A phenylalanine on one helix, flanked by charged residues and a nearby loop, marks this site on a bacterial YbgC/FadM family acyl-CoA thioesterase. The binder is a nanobody, numbered sequentially along its chain. All structures and binding effects here come from prediction, not from laboratory measurement.

Target: MQIRVYYEDTDTGGIVYHSNYLNFCERARSETFFQKGLSPDMPTGGFVVKKIIANYLKPAKLGDLLDVKSSLKQIKAASFILIQSVYKDDIKLFEAEIILAYINREGHPQKIEDELKEIIVSLFDG

Starting nanobody: EVQLVESGGGLVQAGGSLRLSCAASGRTSSLYLMGWFRQAPGKERTFVARIRWDDGDTYYADSVKGRFTISRDNAKNTVYLQMNSLKPEDTAIYYCAALDRSGVGIGSLYWGQGTQVTVSS

Here is the predicted structure of the unmutated complex.
Amino acid sequence: MQIRVYYEDTDTGGIVYHSNYLNFCERARSETFFQKGLSPDMPTGGFVVKKIIANYLKPAKLGDLLDVKSSLKQIKAASFILIQSVYKDDIKLFEAEIILAYINREGHPQKIEDELKEIIVSLFDG
Amino acid sequence: EVQLVESGGGLVQAGGSLRLSCAASGRTSSLYLMGWFRQAPGKERTFVARIRWDDGDTYYADSVKGRFTISRDNAKNTVYLQMNSLKPEDTAIYYCAALDRSGVGIGSLYWGQGTQVTVSS
């Protein structure tokens, strides 16, 4: 998924502010569901970020065209794990391991049923 | 929280044009993108086009490139699909969709009720 860096994404020096890499990652995974016409927001709940392990390798700058790549690392009973990376051309600028928990409307973990697991695999493993 | 209302569907001869509209209402301040899907009889719903709210970036399915144009009016929270050079194969129910930026995980997807487009030969 491609994202252009705009002024609002940067600090006063024109470098992407560190938290905005996480916003780029959210946009990428959400648009992946959208483009297939699939909603992870079921009547019974949705996905929230439980944990992020991020590596900031090289800065992105104002006007850069970035490519956000998402790959499935693992699906668990009530969560799944993505590796999301941000590239400029072939150079990796950022990488994160992102744990997404499946939560009911009361905020408690709930099981990811087999149909939803197959959707996640089809979107991110391949 | 977000309601989507489509309009502009109808019956048109092959080679003709239609303009679909989708108005968003409710909690629209965090909408990230809007788009169109279509479902022909007996077929799965398929992607047609989307536009990103913040930068206006557009993306089209190959089957509609060059014939369809998606556009937006941010002041009205409305997206349009201008459909030109219509073919009988474009006959479907057209659904508006919107993606809400959650900030907590994966965004919420909202759907309209659909509008029928029928292209006669």

Q: Is Gly103→His, in the binder's CDR3, a predicted gain-of-affinity swap?

A: No, modelled affinity is about unchanged. Glycine's backbone hydrogen-bonds to target Glu26, while histidine finds no lasting partner. Binder Ser102 also loses a bond to Glu26, so these links seem dispensable. Glycine stays.

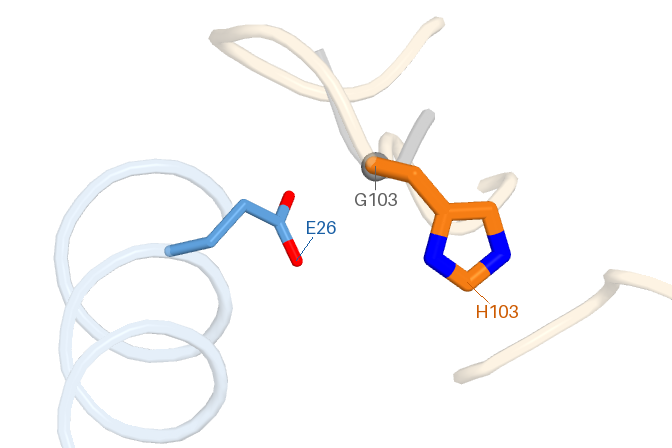
Gly103→His near target Glu26, with the old side chain gray, the new one orange and target residues blue. These views use one predicted model apiece and draw its polar contacts as dashes; only those that persist from model to model count as bonds in the text.

Q: Where does the CDR3 variant Ala97→Val land relative to the best design so far?

A: Far below it in predicted binding. Alanine rests against that phenylalanine, target Phe34, and with valine the complex cannot be placed reliably. There is probably no room for a branched side chain.

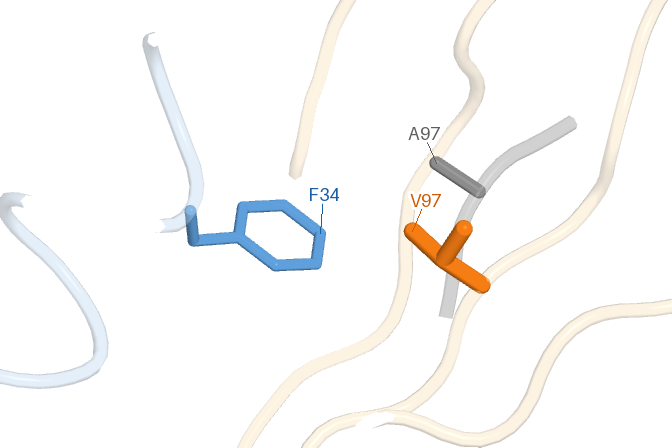
Ala97→Val beside target Phe34.

Q: Would Gly35→Asp, in CDR1, be expected to bind less well?

A: Yes, much less well in the model. Glycine just grazes target Phe34, and aspartate yields no dependable binding arrangement. Added bulk and charge beside the ring may both be costly.

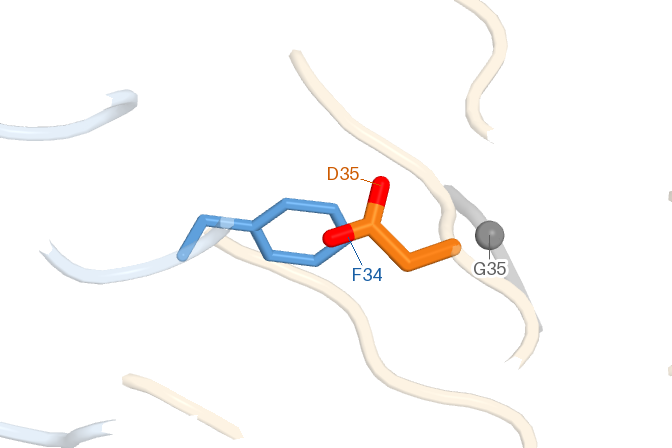
Gly35→Asp, overlaid on the earlier pose, near target Phe34.

Q: In what direction, if any, would Arg50→Phe in CDR2 move binding?

A: Sharply downward, by prediction. Arginine forms a salt bridge with target Glu31 and lies against Phe34. Phenylalanine cannot pair with the acid, which may be why no convincing complex emerges.

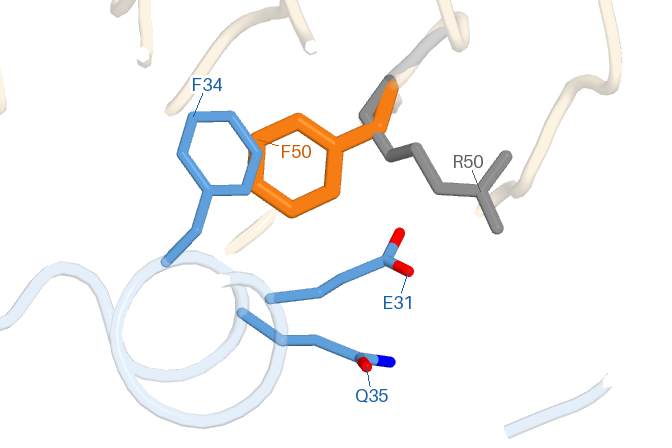
Arg50→Phe, overlaid on the earlier pose, with target Glu31, Phe34 and Gln35.

Q: How would you characterise Gly107→Ala, in CDR3?

A: Neutral for computed binding. Glycine's backbone bond to target Ser30 gives way to faint contact with Ser39 and Asp41. Neighbouring CDR3 bonds to target Glu26, Arg29 and Val49 also vanish, suggesting this loop has alternative ways to sit. Glycine is kept.

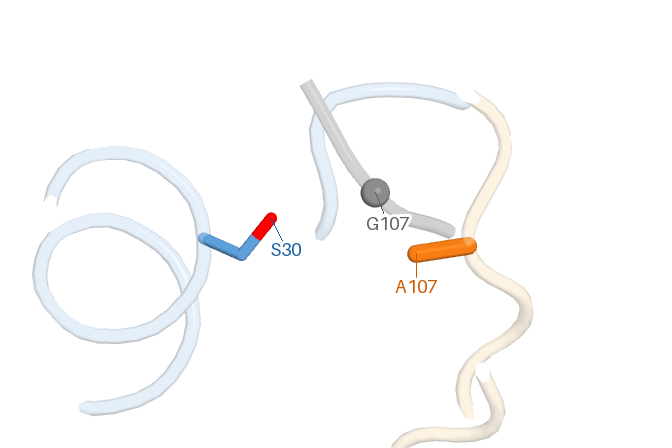
Gly107→Ala near target Ser30.

Q: Do Leu99→Ile and Gly103→His, both in CDR3, do anything to binding?

A: Not really, the pair is predicted to be neutral. Isoleucine covers target Ser30 and Phe34 as leucine does, fitting its similar size and greasiness, and histidine again gives up the Glu26 bond. Neither is adopted.

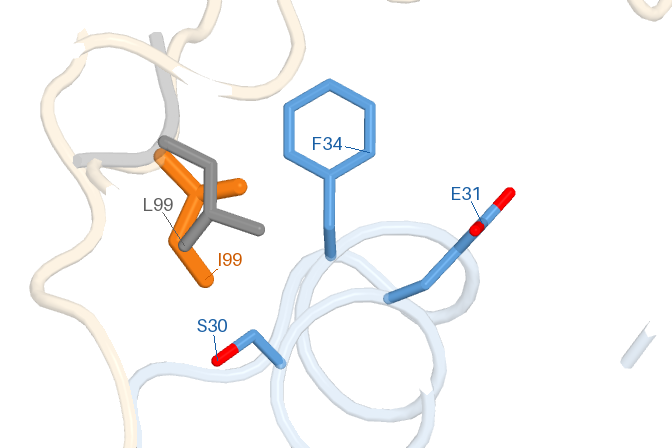
Leu99→Ile with target Ser30, Glu31 and Phe34.

Q: Is Tyr59→Ala, in CDR2, a gain-of-affinity swap?

A: No, predicted affinity holds roughly level. Tyrosine leans on target Gln35, which alanine scarcely reaches, so that contact appears to contribute little. Tyrosine remains.

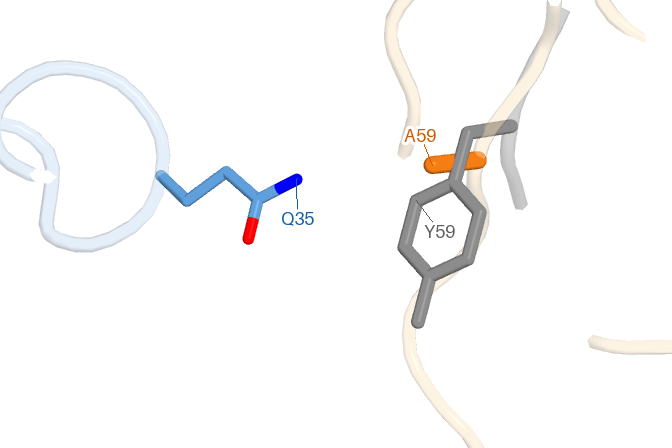
Tyr59→Ala beside target Gln35.

Q: Where does the CDR2 variant Asp55→His land?

A: Above the best design so far in predicted binding, and it takes over. Histidine keeps aspartate's contact with target Tyr6 and adds a hydrogen bond to Glu8, plausibly helped by removing a negative charge near that acid. Binder Asp57 gains a bond to Tyr6, though binder Arg52 loses its salt bridge to Glu31.

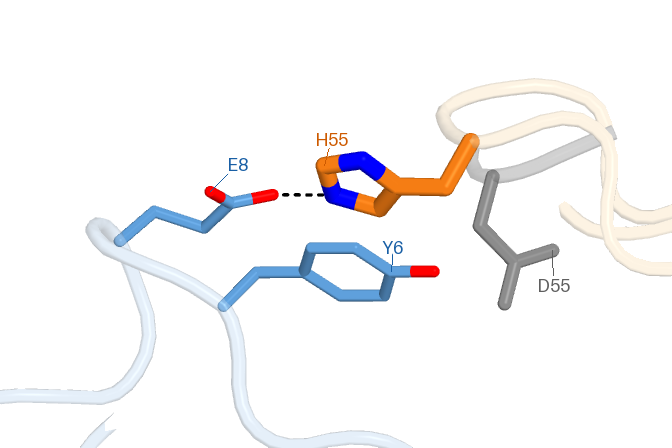
Asp55→His with target Tyr6 and Glu8.

Q: Would a variant with Gly35→Asn in CDR1 and Val104→Ala in CDR3 bind less well?

A: Yes, far less well by prediction, with no trustworthy pose. Gly35 only brushes target Phe34, as Val104 does target Val48 and Val49. Either swap could be responsible, though the aspartate result hints that position 35 lacks space.

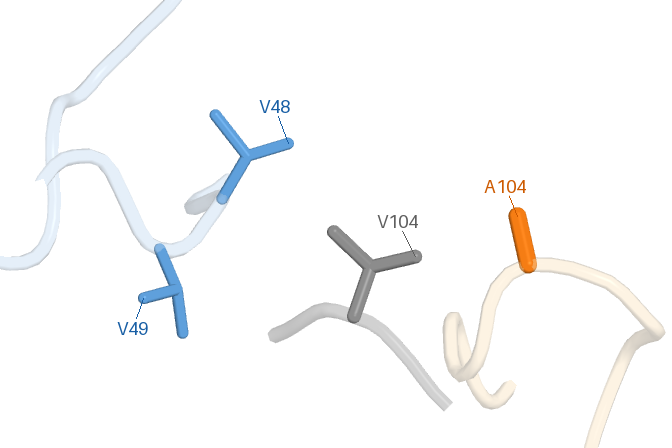
Val104→Ala, overlaid on the earlier pose, near target Val48 and Val49.

Q: Which way, if any, would Gly105→Tyr and Ile106→Phe in CDR3 move binding?

A: Upward in the model, and both are carried forward. Tyrosine trades glycine's backbone bond to target Arg29 for contact with Val48 and Ile103. Phenylalanine leaves isoleucine's place around target Phe33 and Pro40 to lie against Asp41 and Gly46. Binder Arg101 gains a salt bridge to target Glu26. The rings may give the loop a better seat, but their contributions cannot be separated.

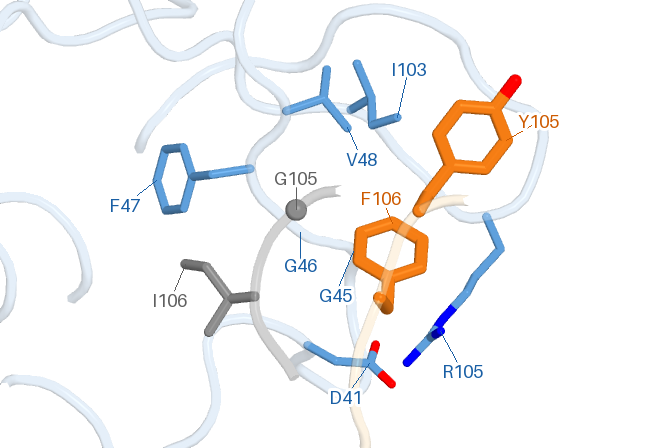
Gly105→Tyr and Ile106→Phe, with the old binder overlaid on the new pose, near target Asp41, Gly46, Val48 and Ile103.

Q: How would you characterise Leu99→Ser with Arg101→His, in CDR3?

A: Strongly unfavourable for predicted binding. Serine still meets target Phe34 but offers less nonpolar surface, histidine loses arginine's salt bridge to target Glu26, and the binder shifts. Either loss could matter.

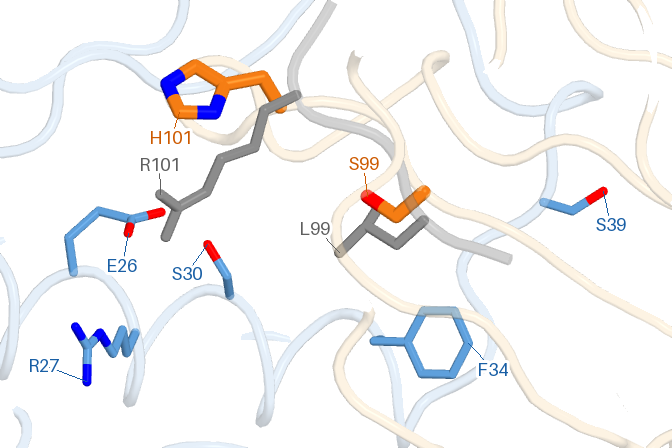
Leu99→Ser and Arg101→His with target Glu26, Arg27 and Phe34.

Q: Does Gly107→Arg, in CDR3, do anything to binding?

A: Yes, it strengthens modelled binding, giving a new best design so far. Arginine retains glycine's backbone bond to target Ser39 and adds one to Asp41. It also forms a salt bridge with Glu26, hydrogen-bonds to Ser30 and rests on Pro40. Its reach and charge probably supply what alanine, tried in the earlier loop, could not.

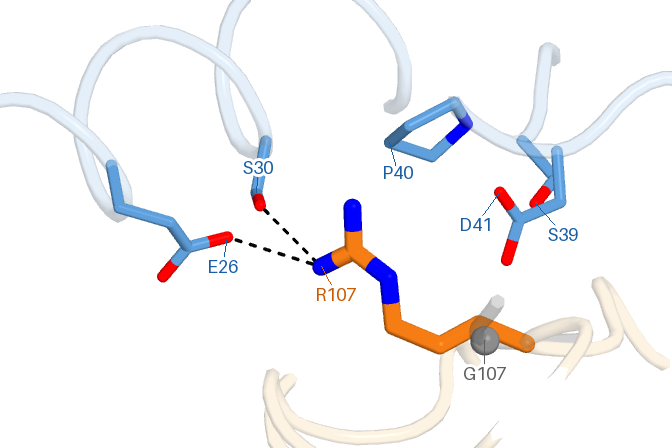
Gly107→Arg with target Glu26, Ser30, Ser39, Pro40 and Asp41.

Q: Are Asp57→Met in CDR2 and Phe106→Tyr in CDR3 gain-of-affinity swaps?

A: No, together they greatly reduce predicted affinity. Methionine abandons aspartate's hydrogen bond to target Tyr6 and touches Arg4 instead. Phenylalanine nestles against target Asp41, Gly45 and Arg105, with a backbone bond to Asp41, whereas tyrosine hardly engages them. Both patches loosen, so the blame cannot be assigned.

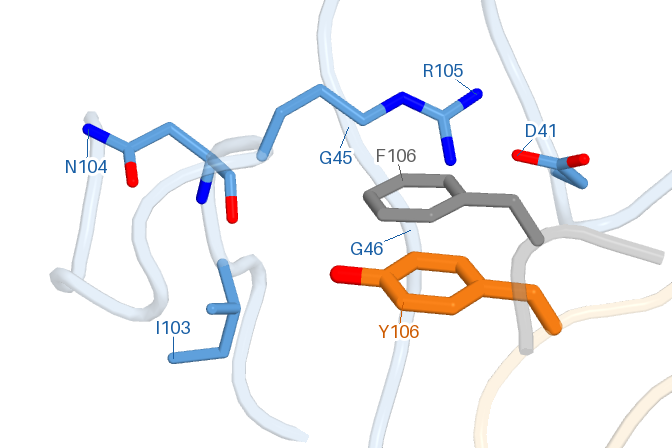
Phe106→Tyr near target Asp41, Gly45 and Arg105.

Q: Where does the CDR3 variant Leu99→Phe land?

A: Below the best design so far, by prediction. Phenylalanine keeps leucine's contacts with target Phe34, Ser39 and Pro40 and adds Ser30. The contacts do not explain the drop, though the ring may be too bulky.

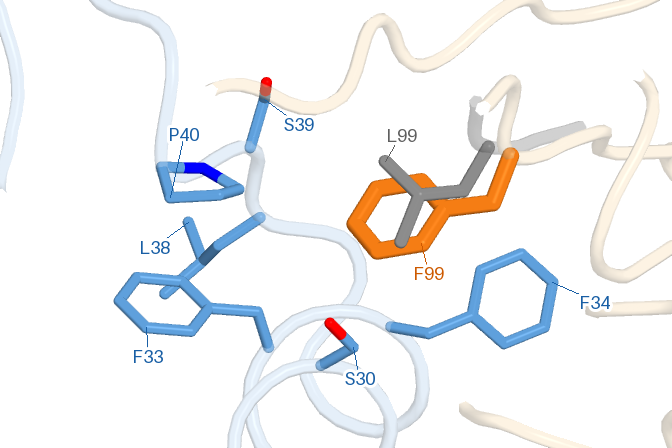
Leu99→Phe with target Ser30, Phe34, Ser39 and Pro40.

Q: Would Leu33→Val, in CDR1, bind less well?

A: No, it is expected to bind about as well. The shorter valine loses touch with target Glu31 but still meets Phe34, and binder Arg52 regains its Glu31 salt bridge, perhaps compensating. Leucine stays.

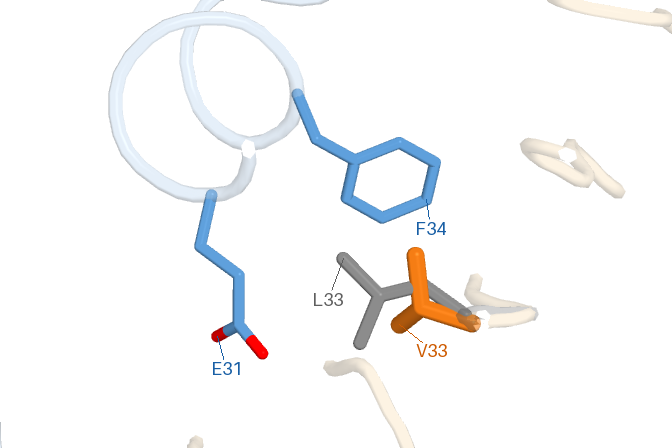
Leu33→Val with target Glu31 and Phe34.

Q: In what direction, if any, would Asp57→Gln in CDR2 move binding?

A: Downward, as computed. Aspartate touches and hydrogen-bonds to target Tyr6, while the longer glutamine bonds to the backbone of target Gln2 instead. Methionine also leaves Tyr6, suggesting that this partner is worth keeping.

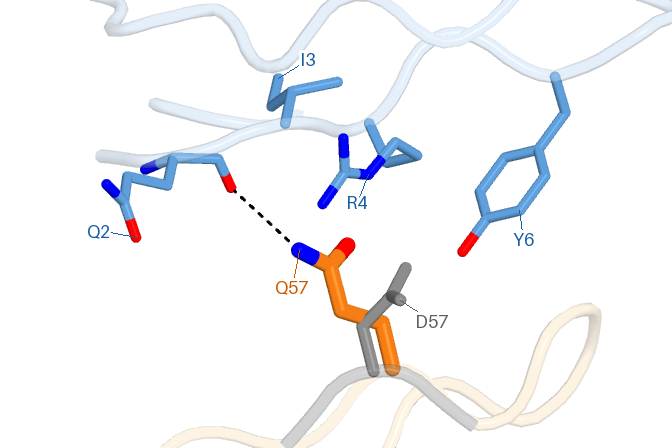
Asp57→Gln with target Gln2, Arg4 and Tyr6.

The best design overall carries Asp55→His, Gly105→Tyr, Ile106→Phe and Gly107→Arg. It is predicted to bind far better than the start, with a confidently modelled interface.

Final nanobody: EVQLVESGGGLVQAGGSLRLSCAASGRTSSLYLMGWFRQAPGKERTFVARIRWDHGDTYYADSVKGRFTISRDNAKNTVYLQMNSLKPEDTAIYYCAALDRSGVYFRSLYWGQGTQVTVSS

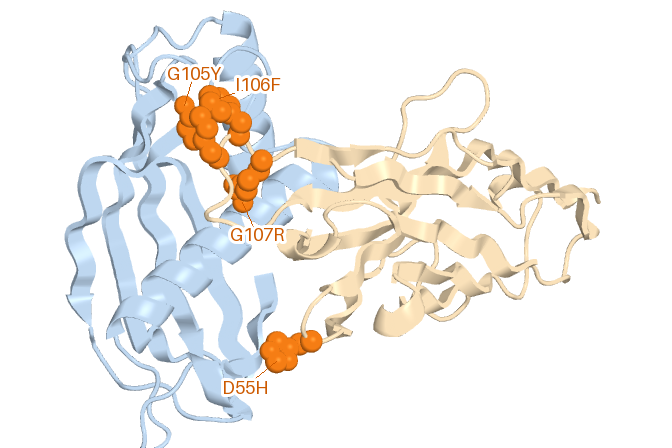
The final complex, with the target pale blue, the binder pale orange and changed side chains as orange spheres.

The predictions favor a close nonpolar fit around target Phe34: small binder residues at 35 and 97, and medium aliphatic ones at 33 and 99. They favor arginines at binder positions 50 and 107, facing target Glu31 and Glu26, and His55 and Asp57 for hydrogen bonds to target Glu8 and Tyr6. Binder Tyr105 and Phe106 are favored as a pair, settling by target Asp41, Gly45 and Arg105. Binder positions 59 and 103 appear tolerant. The models argue against extra bulk or charge next to Phe34, trading Arg50 for a ring, and giving up the hydrogen bond to Tyr6.